Q: The target is the helix-turn-helix DNA binding domain protein from Kocuria, and the binder is a nanobody. Target sequence: MSSADSSSETLGGLTATAAQRDREKREAVQRRNAAIRAARRDGARPADLTRESALHPQMVYRIISAASPEPEAGDVAALAEAARTATTRYEDALTRRNDAIRAAVDDGMKVVEVMEATGLSHQTIHVVRKDATTH
Starting binder sequence: QVQLVESGGGLVQAGGSLRLSCAASGSISSINLMGWYRQAPGKQRELVAAITSKGFIIYADSVKGRFTLSRDNAKNTVYLQMNSLKPEDTAVYYCNVRDRRDYWGQGTQVTVSS

In silico complex, binder last:
Amino acid sequence: MSSADSSSETLGGLTATAAQRDREKREAVQRRNAAIRAARRDGARPADLTRESALHPQMVYRIISAASPEPEAGDVAALAEAARTATTRYEDALTRRNDAIRAAVDDGMKVVEVMEATGLSHQTIHVVRKDATTH
Amino acid sequence: QVQLVESGGGLVQAGGSLRLSCAASGSISSINLMGWYRQAPGKQRELVAAITSKGFIIYADSVKGRFTLSRDNAKNTVYLQMNSLKPEDTAVYYCNVRDRRDYWGQGTQVTVSS
Repeated sequence: MSSADSSSETLGGLTATAAQRDREKREAVQRRNAAIRAARRDGARPADLTRESALHPQMVYRIISAASPEPEAGDVAALAEAARTATTRYEDALTRRNDAIRAAVDDGMKVVEVMEATGLSHQTIHVVRKDATTH
Repeated sequence: QVQLVESGGGLVQAGGSLRLSCAASGSISSINLMGWYRQAPGKQRELVAAITSKGFIIYADSVKGRFTLSRDNAKNTVYLQMNSLKPEDTAVYYCNVRDRRDYWGQGTQVTVSS
């Protein structure tokens, strides 16, 4: 992937990578949110949580208002940074996947062939194609 | 007018290797898809592997890790290296080039004996 070897990346591989990054993002976000809730229960002010996490205040309020039995604790600032990193990696993988799908369709690959190679639904591929503003 | 020249194919024992190539000539857009399909008796023609003009590759699940597709854009040629061949790979293999129009080769027989 990095040094784009002379062969090429596969659609299936790019799709699998995006799925893995999505799982990592979801886990990092869950850990961040659990740490925010734990700190709130321990008396942290919402303004301090906003500053520590660098999240939008509205998001912090949504996080602390949600009922959750999770026992997780941790460093809010560190876990928020980990969640940002995981989100960026997911967005990059998704962009690469979607660029590859559009290139395949533009070159004449049938949608059913893309579905088989990626495991993605017809609807997902349709959305990727409609969002075909590329540079 | 596009013409496809296929080479390779033949009879090989299970576990063996073959290399197919397909050279396209004529008026072909630089934006094209090249690849290989195969058809076994009584079955529908199925994708084996295809490569986009930007270099993204698609493999059928049944050939992943065993077949390698590559292309030489300067020669408009696509190569399929088939390793670890199995009897179920036996089929007629067709070169395919798409540039809004579909072009097909004549097909070459690949037979894998066990």
Residues are counted straight along each chain. Structures and binding effects alike are computed, not measured, and any of them could be mistaken. The first candidate carries K54F, in CDR2. What does K54 do beforehand, and what happens?

A: K54 makes only light contact with the target's A103 and D107, both on helices. The substitution is predicted to weaken binding, and the parent sequence stays as it was. F54 has no confidently placed contacts. Phenylalanine gives up lysine's positive charge near the acidic D107, which may be part of the cost, though the original contact is too slight to explain much.

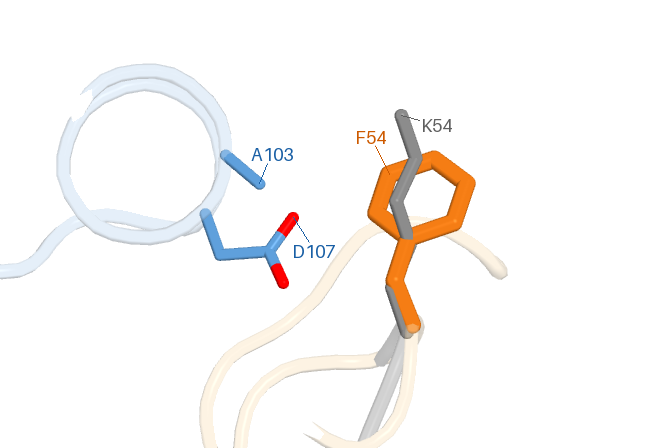
Close-up of K54F, with the old side chain in gray, the new one in orange, and the target's A103 and D107 in blue. Throughout, dashed lines are the polar contacts of just the one model drawn; the discussion ignores those that don't recur across predictions.

Q: The next candidate moves to CDR1, with I31H. What is I31 touching, and does histidine change the picture?

A: In the parent sequence, I31 just grazes the target's D107. I31H is predicted to strengthen binding, so H31 is carried forward. The new side chain hydrogen-bonds to D107 and rests against it, whereas isoleucine's side chain has no polar group to offer an acid. That is a plausible reason for the gain. It comes with a rearrangement: the binder's Y37 no longer contacts the target's E113, and R98 no longer sits close to the like-charged K110.

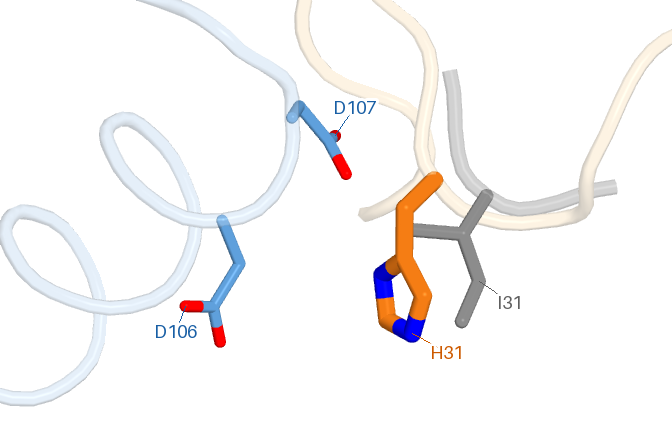
Close-up of I31H beside the target's D106 and D107.

Q: With H31 in place, a candidate combines S53G and F56D, both in CDR2. What do those two residues contribute before the change?

A: S53 hydrogen-bonds to the target's D107 through both its backbone and its side chain. F56 sits among L11, L14, A100 and A103, a greasy patch formed by the target's helices. The pair is predicted to weaken binding severely, and the parent sequence is kept. Neither new residue has a confidently modelled contact. An acid suits a greasy patch poorly, and glycine has no side chain to hydrogen-bond with, but this candidate alone cannot divide the blame.

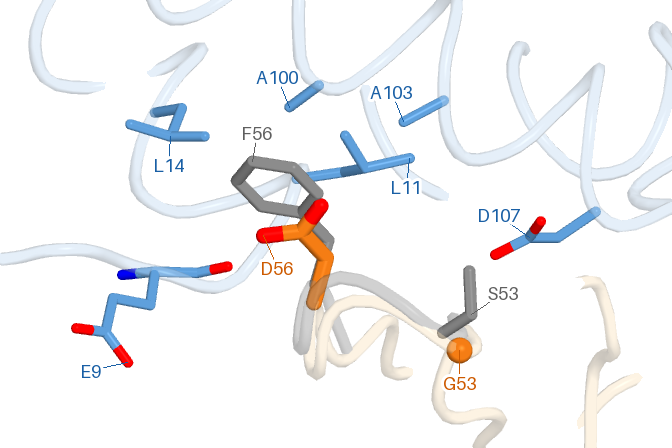
Close-up of F56D and S53G, with the target's E9, L11, L14, A100, A103 and D107.

Q: Back in CDR1, L33N replaces a greasy residue with a polar one of similar size. What is L33 resting on?

A: It lies against the target's M109, in the loop just after D107. L33N is predicted to weaken binding by a wide margin, so L33 remains. No contact for N33 can be modelled with confidence. The likely reason is lost greasy contact: asparagine's polar side chain is a poorer partner for methionine.

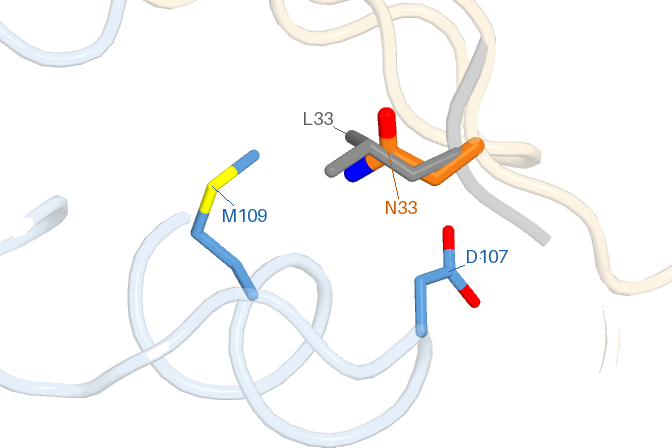
Close-up of L33N near the target's D107 and M109.

Q: In CDR3, the substitution is R98L. What does the arginine do, and can leucine stand in for it?

A: R98 forms a salt bridge with the target's E113, and its side chain also hydrogen-bonds to the backbone of G108. R98L is predicted to weaken binding drastically, and the parent sequence is unchanged. L98 has no reliable contacts. Leucine carries no charge and cannot make side-chain hydrogen bonds, so losing the pairing with E113 is a reasonable explanation.

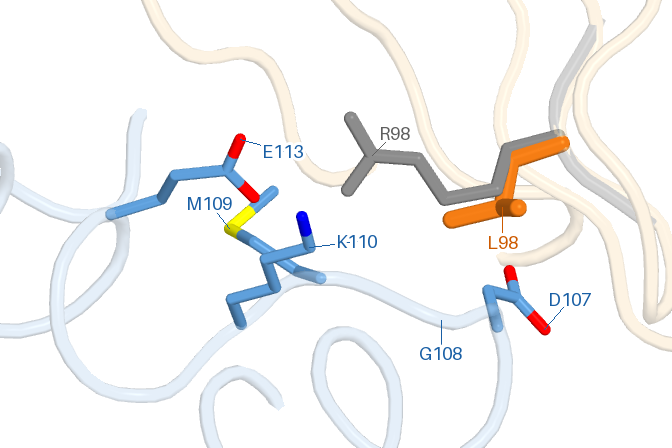
Close-up of R98L, laid onto the earlier design's pose, with the target's D107, G108, M109, K110 and E113.

Q: Now F56D is tried by itself, with S53 left alone. Does F56 still occupy the same patch?

A: Yes, it still meets L11, L14, A100 and A103 of the target. On its own, F56D is predicted to weaken binding heavily, and F56 stays. D56 again lacks any confident contact. This isolates one half of the earlier pair: the aspartate is enough to do great harm, probably because a charged group replaces an aromatic ring on a greasy surface. What S53G adds remains unknown.

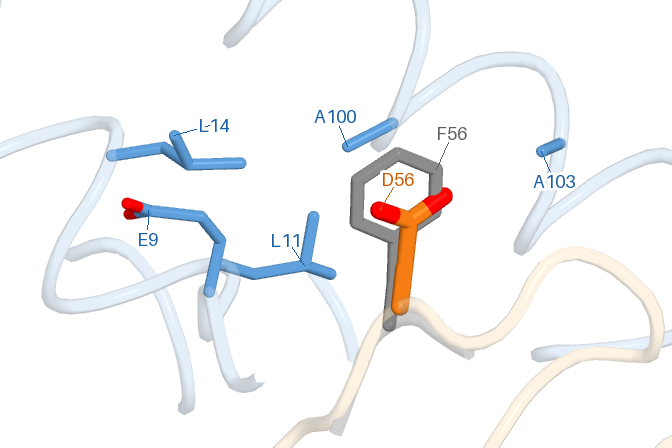
Close-up of F56D alone, with the target's E9, L11, L14, A100 and A103.

Q: T52S is a small trim in CDR2, removing one methyl group. What does T52 touch?

A: T52 leans on two helix residues of the target, A104 and D107. T52S is predicted to strengthen binding, and S52 joins H31 in the parent sequence. S52 keeps its contact with D107 but gives up A104. Elsewhere, Y37 regains a hydrogen bond to the target's E113, G55 gains a backbone-to-backbone hydrogen bond with E9, and I57 now touches T10. The smaller side chain may let the surrounding loop settle more closely, though that is an inference from these shifts.

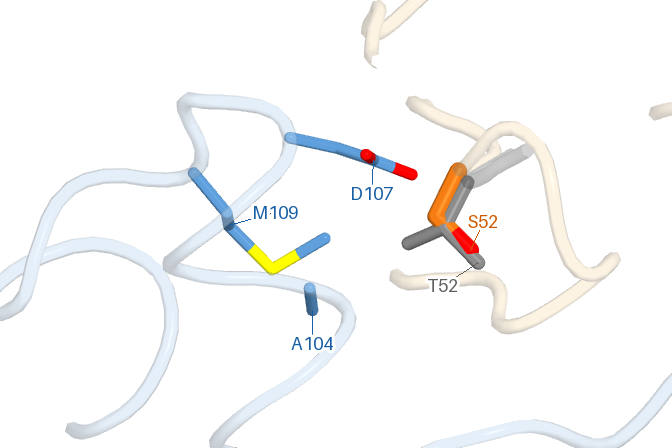
Close-up of T52S with the target's A104, D107 and M109.

Q: The next candidate changes two neighbors in CDR2, K54L and G55T. What is at stake there?

A: K54 still has only a faint contact with the target's A103 and D107, while G55 holds the backbone hydrogen bond with E9. Together the substitutions are predicted to weaken binding greatly, so both original residues stay. Neither L54 nor T55 has a confident contact. Leucine removes lysine's charge, as phenylalanine did, but the contacts do not show which of the two changes matters more.

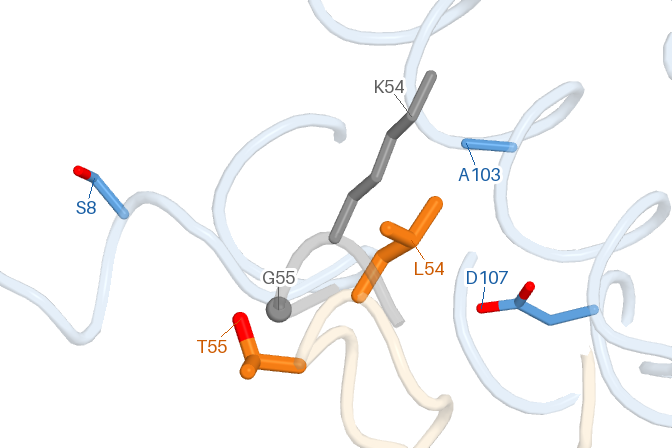
Close-up of G55T and K54L with the target's S8, A103 and D107.

Q: F56D returns, this time in a parent sequence that carries S52. Is the setting of F56 any different?

A: Slightly: F56 now also touches the target's E9, besides L11, L14, A100 and A103. F56D is once more predicted to weaken binding severely, and F56 is retained. D56 has no confident contacts here either. The change at position 52 does not make the acid tolerable, which fits the view that this patch wants a greasy side chain.

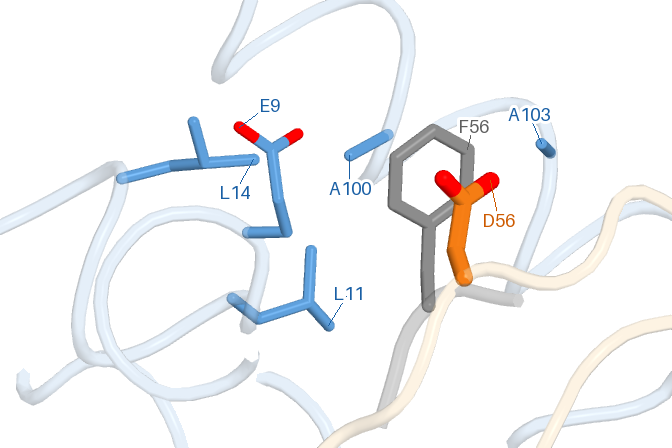
Close-up of F56D in the newer parent sequence, with the target's E9, L11, L14, A100 and A103.

Q: What about an uncharged polar residue at that position? This candidate has F56N, together with N32R in CDR1.

A: F56 has the same five neighbors on the target as before, and N32 only skims D107. The combination is predicted to weaken binding very strongly, leaving the parent sequence as it is. Neither R32 nor N56 is placed with confidence. Asparagine is polar and lacks the aromatic ring, so it may suit the greasy patch badly, but N32R could also be responsible.

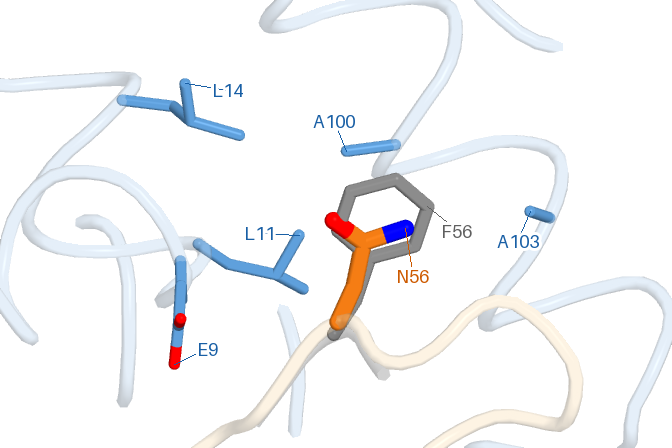
Close-up of F56N with the target's E9, L11, L14, A100 and A103.

Q: H31I puts the original isoleucine back in CDR1. Does H31 still matter now that S52 is present?

A: H31 is still hydrogen-bonded to the target's D107. Reverting it is predicted to weaken binding by a large amount, so H31 stays. I31 does rest against D107, but the hydrogen bond is gone. Touching the acid without a polar partner for it appears to be a poor substitute, consistent with the earlier gain from histidine.

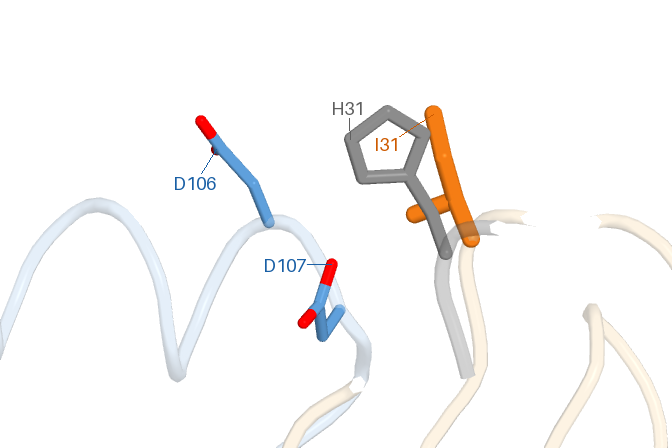
Close-up of H31I with the target's D106 and D107.

Q: N32R is now tested without F56N. Might an arginine near D107 help?

A: Charge alone would make it seem promising, since N32 only skims that acidic residue. Yet N32R is predicted to weaken binding profoundly, and N32 is kept. R32 has no confidently modelled contact with the target. So this substitution is damaging even without F56N. Arginine is much larger than asparagine, which might matter, but the contacts do not explain the result.

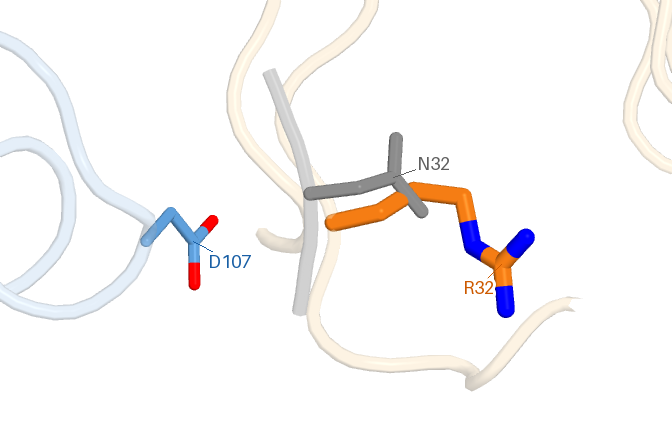
Close-up of N32R with the target's D107.

Q: R98Q keeps a polar side chain in CDR3 but removes the charge. Is that enough?

A: R98 has its salt bridge with the target's E113 and its hydrogen bond to the backbone of G108, despite lying near the like-charged K110. R98Q is predicted to weaken binding massively, and the arginine remains. Q98 has no confident contacts. Glutamine can hydrogen-bond but cannot form a salt bridge, so the positive charge itself seems important, in line with the leucine result.

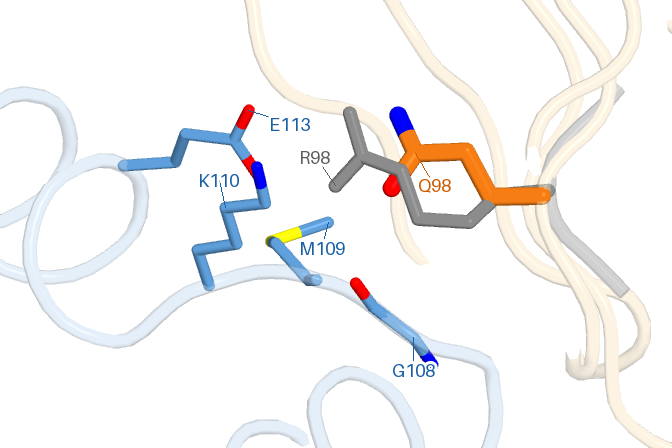
Close-up of R98Q, laid onto the earlier design's pose, with the target's G108, M109, K110 and E113.

Q: Two CDR2 residues change next: S52Y adds bulk, and F56V keeps a greasy side chain but makes it smaller. What do they start from?

A: S52 touches the target's D107, and F56 fills its place among E9, L11, L14, A100 and A103. The pair is predicted to weaken binding sharply, so neither is adopted. Both new residues lack confident contacts. Valine has less surface to offer than phenylalanine, and tyrosine is far bulkier than serine. Either could be at fault, and this candidate does not separate them.

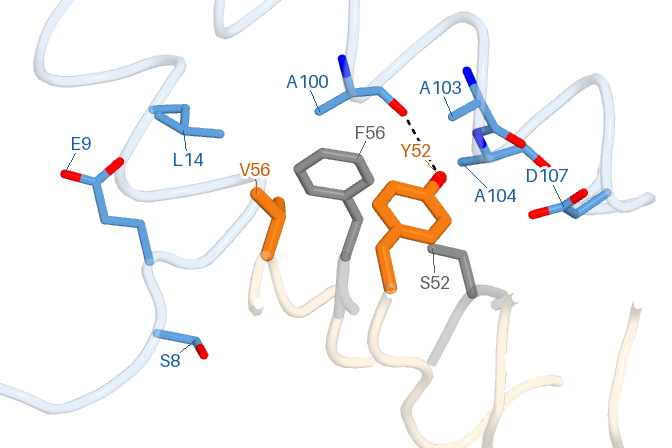
Close-up of F56V and S52Y with the target's S8, E9, L14, A100, A103, A104 and D107.

Q: Another CDR2 pair follows, S53T and G55L. What must these residues preserve?

A: S53 hydrogen-bonds to the target's D107 through backbone and side chain, and G55 has its backbone bond with E9. The pair is predicted to strengthen binding, and T53 and L55 enter the parent sequence. T53 keeps both hydrogen bonds and adds contact with D107. L55 keeps the bond with E9 and reaches S7 and S8 in the target's loop. Y37 loses its hydrogen bond to E113. The extra contact surface plausibly outweighs that loss, but the credit cannot be split between the two.

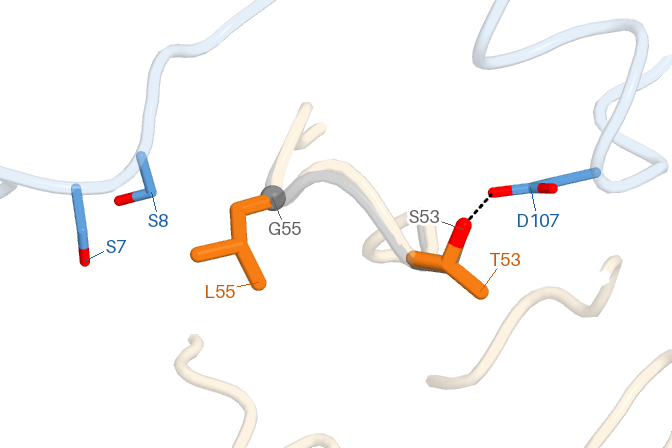
Close-up of G55L and S53T with the target's S7, S8 and D107.

Q: S52W places a large aromatic residue at position 52. How does it compare with the serine?

A: S52 is a small residue resting against the target's D107. S52W is predicted to weaken binding enormously, and S52 stays. W52 has no confident contacts. Tryptophan's size is the likely problem, since the trim from threonine to serine is favored at this same position.

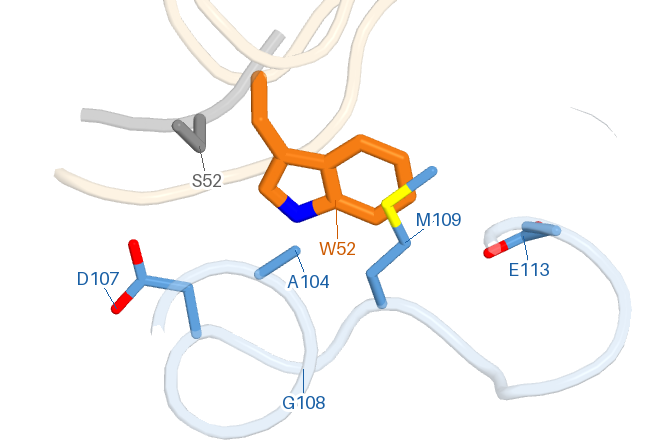
Close-up of S52W with the target's A104, D107, G108, M109 and E113.

Q: Which design is the overall best, then?

A: It is the parent sequence carrying I31H, T52S, S53T and G55L, predicted to bind far more strongly than the starting binder, with moderate confidence in its modelled interface. Final sequence: QVQLVESGGGLVQAGGSLRLSCAASGSISSHNLMGWYRQAPGKQRELVAAISTKLFIIYADSVKGRFTLSRDNAKNTVYLQMNSLKPEDTAVYYCNVRDRRDYWGQGTQVTVSS

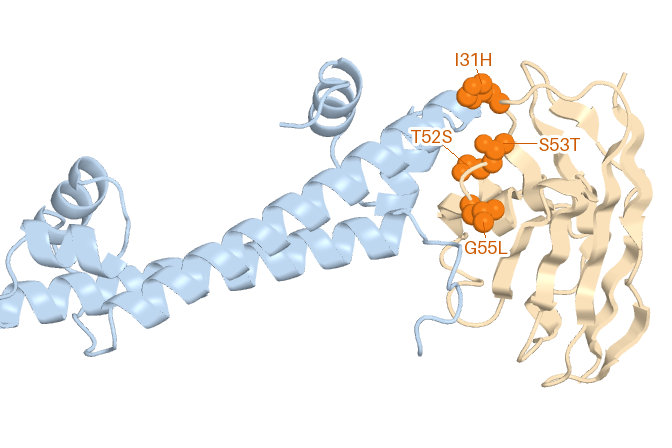
The whole final complex, with the target in pale blue, the binder in pale orange, and the side chains that differ from the start as orange spheres.

Q: What does this target want from a binder?

A: The predictions favor three kinds of contact. Around the target's D107, they favor hydrogen-bonding side chains: histidine at 31 and threonine or serine at 53. Position 52 beside them should stay small, with serine preferred to threonine and tryptophan avoided.

On the greasy helix patch of L11, L14, A100 and A103, they favor phenylalanine at 56. Aspartate fails there repeatedly; asparagine and valine fail only alongside other changes, so the case against them is weaker. L33 should likewise stay greasy against M109.

At 98, they favor arginine, whose positive charge pairs with E113; neither leucine nor glutamine replaces it.

Some advice is less certain. Lysine is the safer choice at 54, and arginine is best avoided at 32, though the contacts explain neither well. Leucine at 55 looks useful together with T53, but its own share is unknown. I57, I58 and Y59 also touch the target, but no substitution tests them.